Engineer: The target is coenzyme PQQ synthesis protein D (PqqD) from Eubacteriales: MSTKVKNYLDFIPIKNENIAWVEDSFGIVTLEITRNTLFDVIAQKAFKVPQKSYVKLDRHGSFVWKCIDNNKSVYELSKDVKGHFANDAEPLIERLIEFITILESNRFVKFKKGGK

The starting nanobody, numbered sequentially along the chain, is: QVQLVESGGGVVQAGGSLRLSCAASGSTGPPIRMAWYRQAPGNVRRLVAAINTRTGSTNYEDSVRGRFTISRDNAENTVSLQMNSLKPEDTAIYYCNVQFKMSPWIGVLESWGQGTQVTVSS

Computed backbone of the complex, before any changes:
Amino acid sequence: MSTKVKNYLDFIPIKNENIAWVEDSFGIVTLEITRNTLFDVIAQKAFKVPQKSYVKLDRHGSFVWKCIDNNKSVYELSKDVKGHFANDAEPLIERLIEFITILESNRFVKFKKGGK
Amino acid sequence: QVQLVESGGGVVQAGGSLRLSCAASGSTGPPIRMAWYRQAPGNVRRLVAAINTRTGSTNYEDSVRGRFTISRDNAENTVSLQMNSLKPEDTAIYYCNVQFKMSPWIGVLESWGQGTQVTVSS
Repeated sequence: MSTKVKNYLDFIPIKNENIAWVEDSFGIVTLEITRNTLFDVIAQKAFKVPQKSYVKLDRHGSFVWKCIDNNKSVYELSKDVKGHFANDAEPLIERLIEFITILESNRFVKFKKGGK
Repeated sequence: QVQLVESGGGVVQAGGSLRLSCAASGSTGPPIRMAWYRQAPGNVRRLVAAINTRTGSTNYEDSVRGRFTISRDNAENTVSLQMNSLKPEDTAIYYCNVQFKMSPWIGVLESWGQGTQVTVSS
């Protein structure tokens, strides 16, 4: 396991408190995105926000989202995933890192200070 | 980060035609479903037409079948709605809706446009 992967496993994701989300009766999480950028407001009316988007996570993503408690590291989340899904999550580390990276890139989460 | 830009709305006489267009932009995978919905005053938003982007299969609300045609531009992630033989009851805000298949665990991104007004006068 590379040094970059080992360092990433120490990061602690924190849910963005401004992101609305809901869970359906099957445990599937939908995240709501409202996009509003200063550039869109100033420059062009044709590109004006707010625009709403919804991300319906699948069963793996929904589980991980609900496990994020702002204290567990990515490594600790991987243990939760393995415990719940066993081999159904494989390749687990690669997929978890990709998932958390997408969440962070889209500002659904950030990393805790010092744990980046 | 998806933006949907709708255009082509306006005011038209009964029996006339309009073409709505919606262009999807931003860093996403390819769309899997593109659709138009409409919301008349005092009513809920309802599906008008949808197209499956892989198969080209279409679905229309009964009241628009034969008058409206949904189509997709292959290269530009653009969906259009050709509206012919317009009636006053077609008056509504029309919304573009696009679904994108995302990576594993993320699932599906569903995005809505801001809406464009269509007004059909008698």

Analyst: All structures here, and all verdicts on whether binding improves, weakens or holds, are computed rather than measured.

Engineer: The first mutant has S103P, I106A and V108T in CDR3. Ser103 grazes the target's Glu98 and Ile102, Ile106 rests on its Phe99 and Ile102, and Val108 forms a backbone hydrogen bond with its Lys56.

Analyst: Predicted affinity rises, and this becomes the parent sequence. Pro103 settles against the target's Ile102, Ala106 and Thr108 preserve their predecessors' contacts, and the binder's Trp105 now reaches Ala89. Proline may stiffen the loop favorably, though no mutation is isolated.

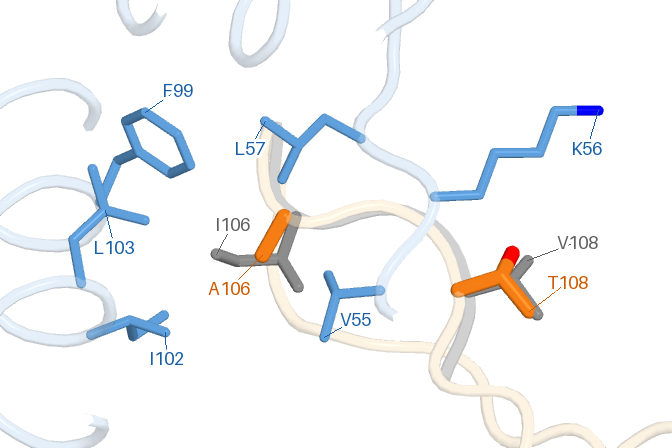
I106A and V108T near the target's Lys56, Phe99 and Ile102, with old side chains gray, new ones orange and target residues blue. Only one of the repeated predictions is pictured each time, with dashes for its possible hydrogen bonds; the discussion ignores those that don't recur across predictions.

Engineer: What about W105S, A106L, G107L and S111G? Trp105 hydrogen-bonds through its backbone to the target's Asp58 and sits among His60, Val64, Val81, Ala89, Arg95, Leu96 and Phe99. Ala106 meets Phe99 and Ile102, Gly107 skims Lys56 to Asp58, and Ser111 hydrogen-bonds to Ser53.

Analyst: This mutant is far less likely to bind, by the model, which finds no reliable placement for it. Serine would leave the tryptophan's largely hydrophobic pocket empty, a plausible cause among several.

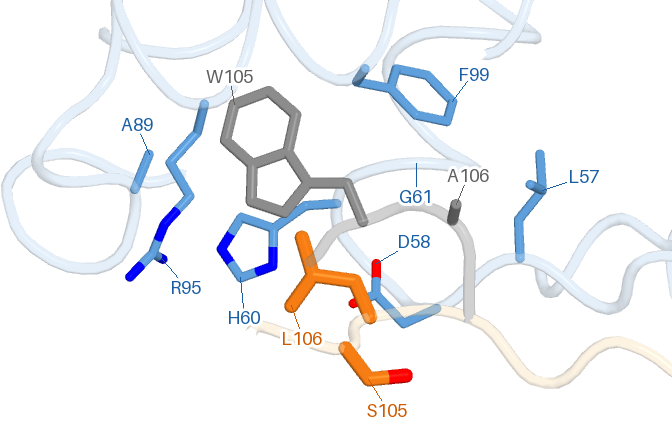
W105S and A106L, laid onto the parent's pose, near the target's Asp58, His60 and Phe99.

Engineer: Next are G107S, T108V, L109I and S111G. Gly107 lies by the target's Asp58, Thr108 bonds to the Lys56 backbone, Leu109 brushes Ile33 and Ser53 to Val55, and Ser111 bonds to Ser53.

Analyst: It underperforms badly in silico, with no dependable binding mode. Valine at 108 was in the starting design, so suspicion falls on the others, including the loss of glycine's flexibility and of Ser111's hydroxyl.

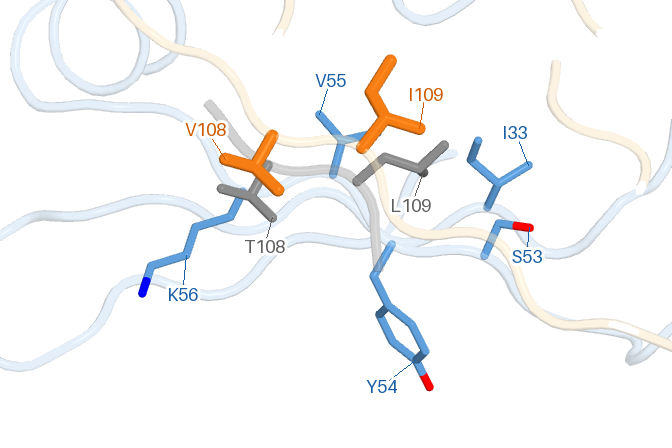
T108V and L109I beside the target's Ile33 and Ser53 to Lys56.

Engineer: And G107H, T108R and L109M? The old residues run along the target's Ser53 to Asp58, held by Thr108's backbone bond.

Analyst: Predicted affinity falls sharply. Arg108 keeps that bond, His107 adds its own to Lys56, and Met109 meets the target's Val55 and Asn106. But the binder's Ala106 leaves Phe99 and Ile102, and Trp105 loses Ala89. The new contacts seem to come at the cost of the loop's seat against the helix.

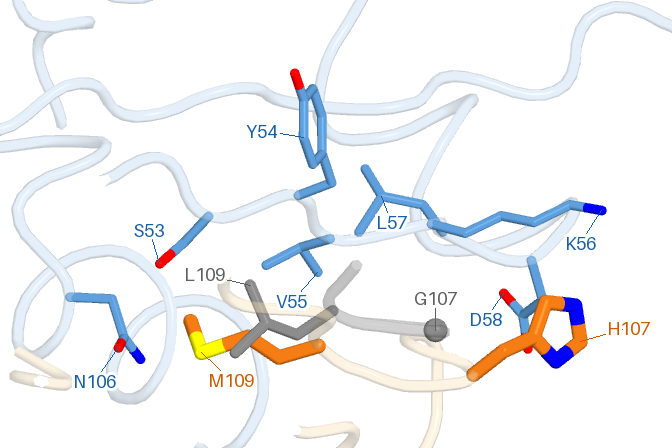
L109M and G107H near the target's Val55, Lys56, Asp58 and Asn106.

Engineer: Consider T55S in CDR2, with M102L, W105F and A106L. The binder's Thr55 has no lasting contact, its Met102 grazes the target's Ile102, Trp105 fills the pocket, and Ala106 rests on Phe99 and Ile102.

Analyst: Predicted affinity is about unchanged, and the parent sequence stays. Phe105 keeps the Asp58 bonds and most pocket contacts, adding Gly61 but missing Val81 and Ala89. Leu106 keeps alanine's partners, and Leu102 meets the target's Val55, while Pro103 slips off Ile102. Another aromatic ring apparently serves in the pocket.

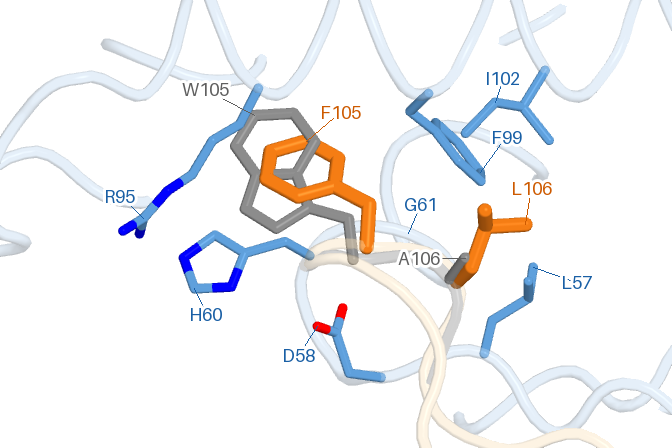
W105F and A106L near the target's His60, Gly61, Phe99 and Ile102.

Engineer: How about G107Y, L109N and S111N? Gly107 and Leu109 lightly touch the target's Ser53 to Asp58 stretch, and Ser111 bonds to Ser53.

Analyst: It is a much poorer predicted binder, and its position on the target is unresolved. Tyrosine may crowd the loop at 107, while asparagine puts a polar group beside the target's hydrophobic Ile33 and Val55.

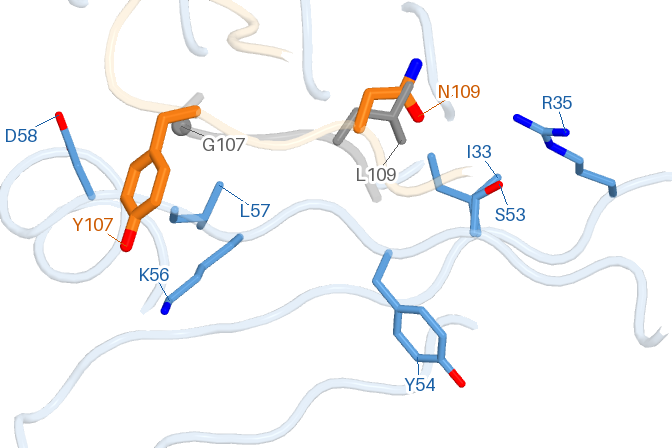
G107Y and L109N near the target's Ile33, Tyr54, Lys56 and Asp58.

Engineer: Take W105F, A106V and E110D. Trp105 occupies the pocket, Ala106 touches the target's Phe99 and Ile102, and Glu110 pairs backbones with its Tyr54.

Analyst: These are predicted to destabilize the complex. Yet Phe105 sits in the pocket, Val106 keeps both partners, and Asp110 retains the bond while also leaning on Tyr54. The contacts don't explain the drop. Since phenylalanine was tolerated earlier, valine or aspartate seems the likelier cause.

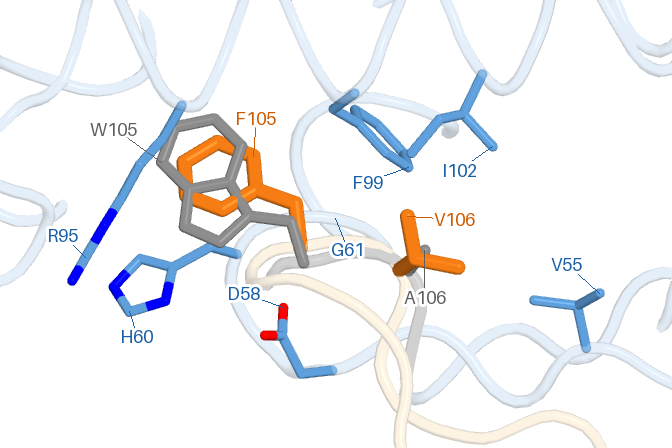
W105F and A106V near the target's Asp58, His60, Phe99 and Ile102.

Engineer: Now G29N and P31I in CDR1, with Q99I and M102L in CDR3. Of these binder residues, only Met102 reaches the target, grazing its Ile102.

Analyst: This mutant outperforms in silico and becomes the parent sequence. Leu102 just brushes the target's Val55, and the other three still make no lasting contact. The contacts offer no clear reason, though the mutations might shape the nanobody's own loops.

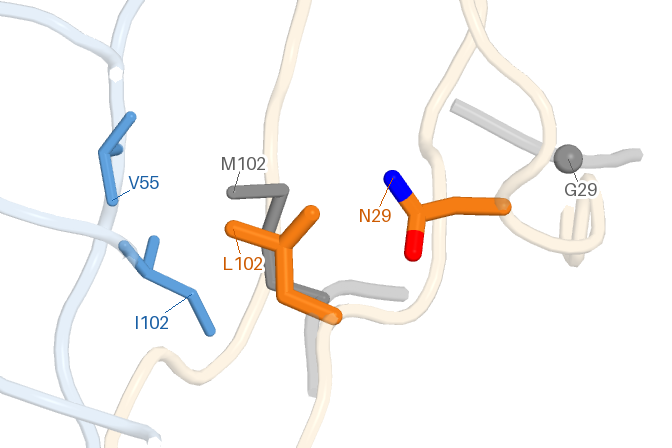
M102L and G29N, with the target's Val55 and Ile102.

Engineer: What do W105F, T108V, L109M and S111N do? Trp105 holds the pocket, Thr108 and Ser111 bond to the target's Lys56 and Ser53, and Leu109 skims Ile33 and Val55.

Analyst: It is about as likely to bind, by the model, so nothing is adopted. Phe105 gains Gly61 and Leu92 but loses Val81, and Met109 lies against Ile33. Val108 and Asn111 keep the hydrogen bonds. Each replacement seems able to do its predecessor's job.

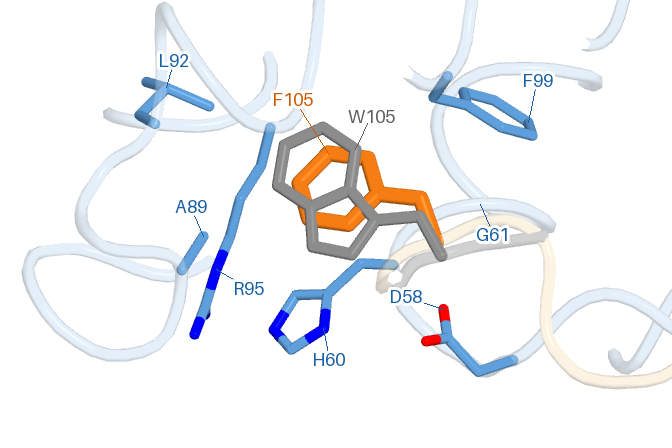
W105F among the target's Asp58, His60, Leu92, Arg95 and Phe99.

Engineer: Next come L102G, P103V, T108S and L109T. The binder's Leu102 and Leu109 brush the target's Val55, Pro103 rests on its Glu98 and Ile102, and Thr108 bonds to Lys56.

Analyst: Predicted affinity falls steeply. Gly102 loses touch and Val103 only grazes the target's Ile102, although Ser108 keeps the bond and Thr109 contacts Val55. Adding glycine while removing proline probably loosens the loop, and hydrophobic bulk is lost too.

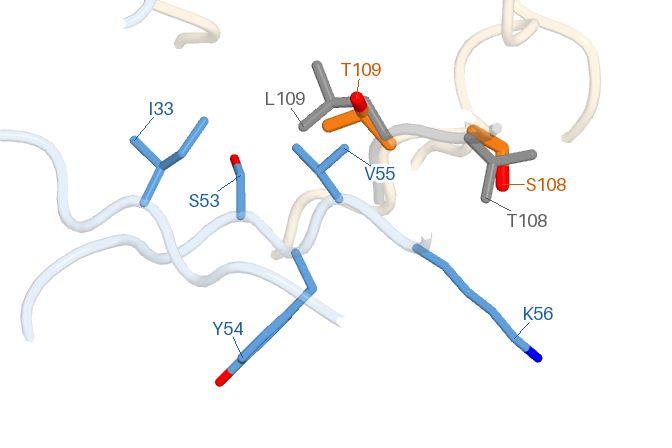
T108S and L109T beside the target's Ile33 and Ser53 to Lys56.

Engineer: And L102H, P103Y and G107A? Leu102 skims the target's Val55, Pro103 lies on its helix, and Gly107 passes close to Lys56 through Asp58.

Analyst: The mutant is a far poorer predicted binder. His102 grazes the target's Ile102, Tyr103 rests on it, and Ala107 bonds to the Lys56 backbone. As with histidine at 107, Ala106 loses Phe99 and Ile102, and Trp105 loses Ala89. That repetition suggests even a small side chain at 107 can unseat the loop's tip.

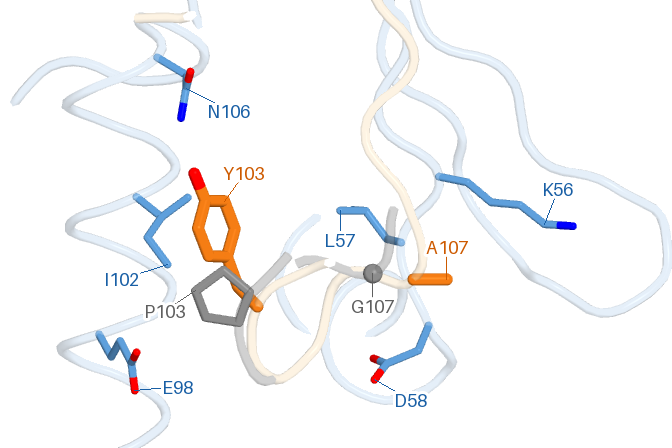
G107A and P103Y near the target's Lys56, Asp58, Glu98 and Ile102.

Engineer: What of P104H, W105M and L109A? Pro104 leans on the target's Arg95, Trp105 fills the pocket, and Leu109 brushes Ile33 and Ser53 to Val55.

Analyst: It underperforms in silico. His104 keeps Arg95, and Ala109 only skims Tyr54 and Val55. Met105 enters the pocket but misses Val64, Val81 and Ala89, and part of the hydrogen bonding to Asp58 goes. A slender, flexible chain probably fills this space less well than a ring.

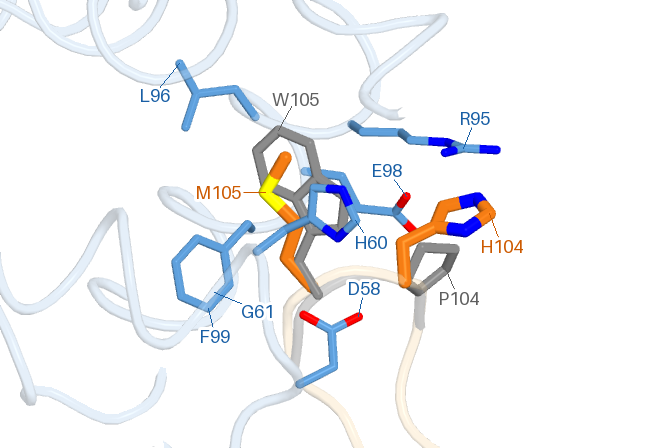
W105M and P104H near the target's Asp58, His60, Arg95 and Phe99.

Engineer: Then there are L109V, E110P and S111D. Leu109 grazes the target's strand, Glu110 pairs backbones with Tyr54, and Ser111 bonds to Ser53.

Analyst: They are predicted to destabilize the complex severely. Val109 touches Val55, but both hydrogen bonds vanish, and the binder's framework Trp112 comes off Tyr54. Proline has no backbone NH to donate, so it likely breaks the strand pairing, perhaps helped by aspartate's charge.

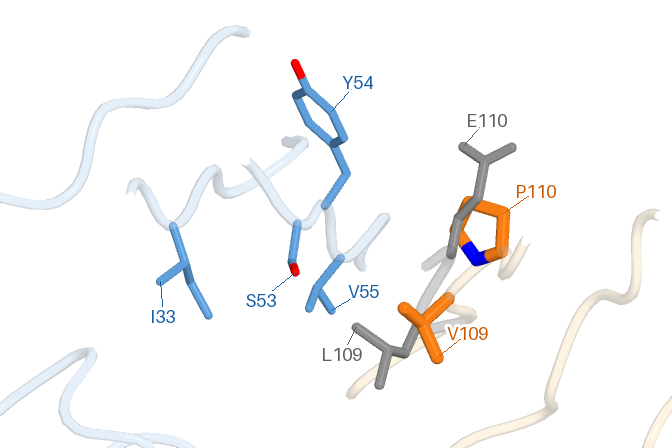
L109V and E110P beside the target's Ile33, Ser53, Tyr54 and Val55.

Engineer: Suppose we have P104E, W105A, A106W and G107Y. Pro104 touches the target's Arg95, Trp105 sits in the pocket, Ala106 meets Phe99 and Ile102, and Gly107 skims Lys56 to Asp58.

Analyst: This is less likely to bind, by the model. The pose shifts, and Trp106 takes over the Asp58 backbone bond and much of the pocket. Glu104 forms a salt bridge with Arg95, and Tyr107 meets the target's Val55, Leu57 and Ile102, which Pro103 leaves. The relocated ring may compensate in part, but it doesn't reach Val64 or Val81.

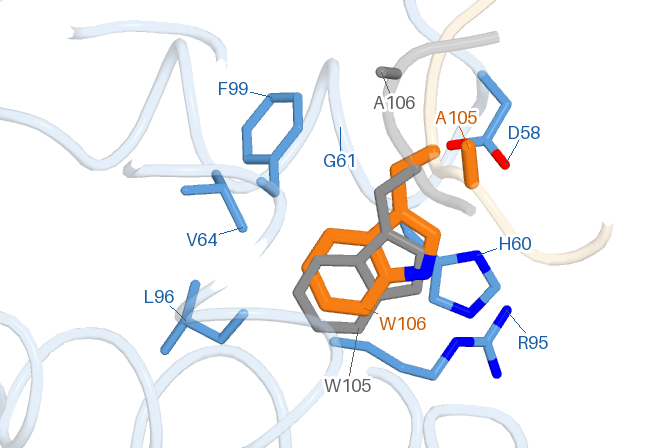
A106W and W105A near the target's Asp58, His60, Arg95 and Phe99.

Engineer: How do W105F, T108I and L109M fare? Trp105 is in the pocket, Thr108 bonds to the target's Lys56, and Leu109 lightly touches Ile33 and Val55.

Analyst: Predicted affinity holds roughly level, and the parent sequence stands. Phe105 again occupies the pocket. Ile108 keeps the bond and lies along Lys56, Met109 contacts Ile33 and Val55, and the binder's Gln114 meets Gln51. This extra packing brings no evident net gain.

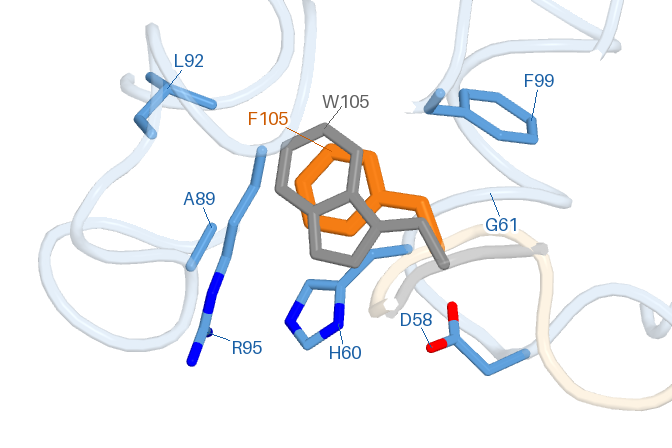
W105F among the target's His60, Gly61, Ala89, Leu92 and Phe99.

Engineer: What about W105E, L109D, E110Q and S111N? Trp105 fills the pocket, Leu109 skims the target's Ile33 and Val55, and Glu110 and Ser111 bond to Tyr54 and Ser53.

Analyst: It is far less likely to bind, by the model, and no trustworthy complex emerges. Asn111 was tolerated earlier. The likelier trouble is placing carboxylates at 105 and 109, where hydrophobic surroundings would not repay their loss of water.

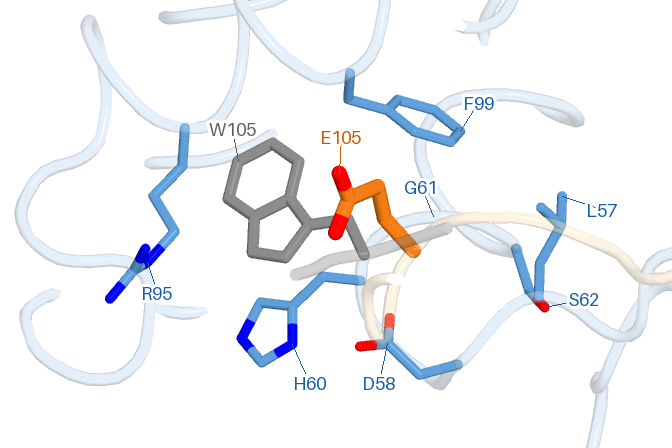
W105E, laid onto the parent's pose, near the target's Asp58, His60, Arg95 and Phe99.

Engineer: And L102A, P103N, G107S and L109D? Both leucines brush the target's Val55, Pro103 rests on its Glu98 and Ile102, and Gly107 lies by Asp58.

Analyst: The mutant underperforms heavily in silico and cannot be placed with any certainty. Losing both the proline and the glycine could disturb the loop's shape, and aspartate again faces a hydrophobic patch.

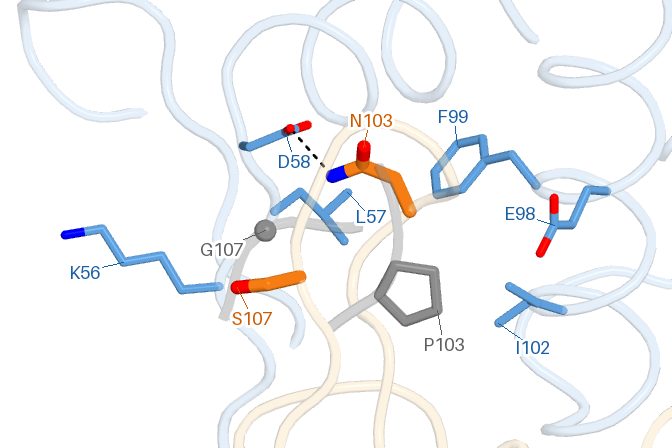
P103N and G107S near the target's Lys56, Asp58, Glu98 and Ile102.

Engineer: Which design comes out best overall?

Analyst: The one carrying S103P, I106A and V108T together with G29N, P31I, Q99I and M102L. It is a far better predicted binder than the start, and its interface is modelled with confidence: QVQLVESGGGVVQAGGSLRLSCAASGSTNPIIRMAWYRQAPGNVRRLVAAINTRTGSTNYEDSVRGRFTISRDNAENTVSLQMNSLKPEDTAIYYCNVIFKLPPWAGTLESWGQGTQVTVSS

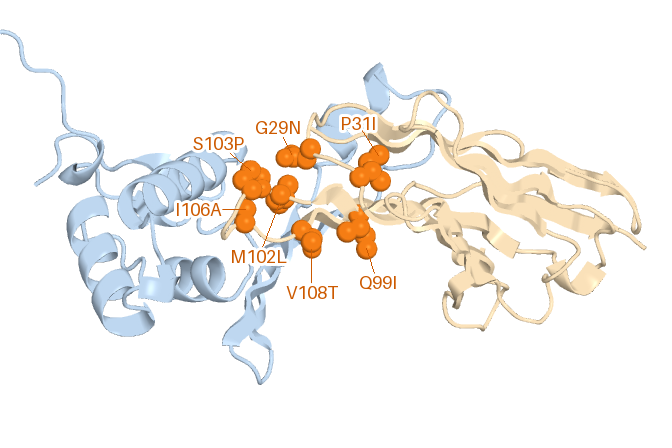
The whole final complex, target pale blue and binder pale orange, with side chains that differ from the start as orange spheres.

Engineer: So what does this target want from a binder?

Analyst: The predictions favor a CDR3 that fills the pocket between the target's helices and pairs with its neighboring strand. Binder position 105 wants tryptophan or phenylalanine, with its backbone bonded to Asp58. Prolines at 103 and 104, and alanine or leucine at 106, suit the helix face from the target's Arg95 to Ile102.

Along the strand, binder positions 108 and 110 supply backbone bonds to Lys56 and Tyr54. Threonine, valine or isoleucine fits 108, and glutamate remains the best-supported choice at 110. Leucine or methionine suits 109, serine or asparagine at 111 bonds to Ser53, and Trp112 rests on Tyr54.

Keep glycine at 107, since every mutant replacing it does worse, though always alongside other mutations. With the same caveat, the predictions argue against small or charged residues at 105, polar ones at 109, and proline at 110.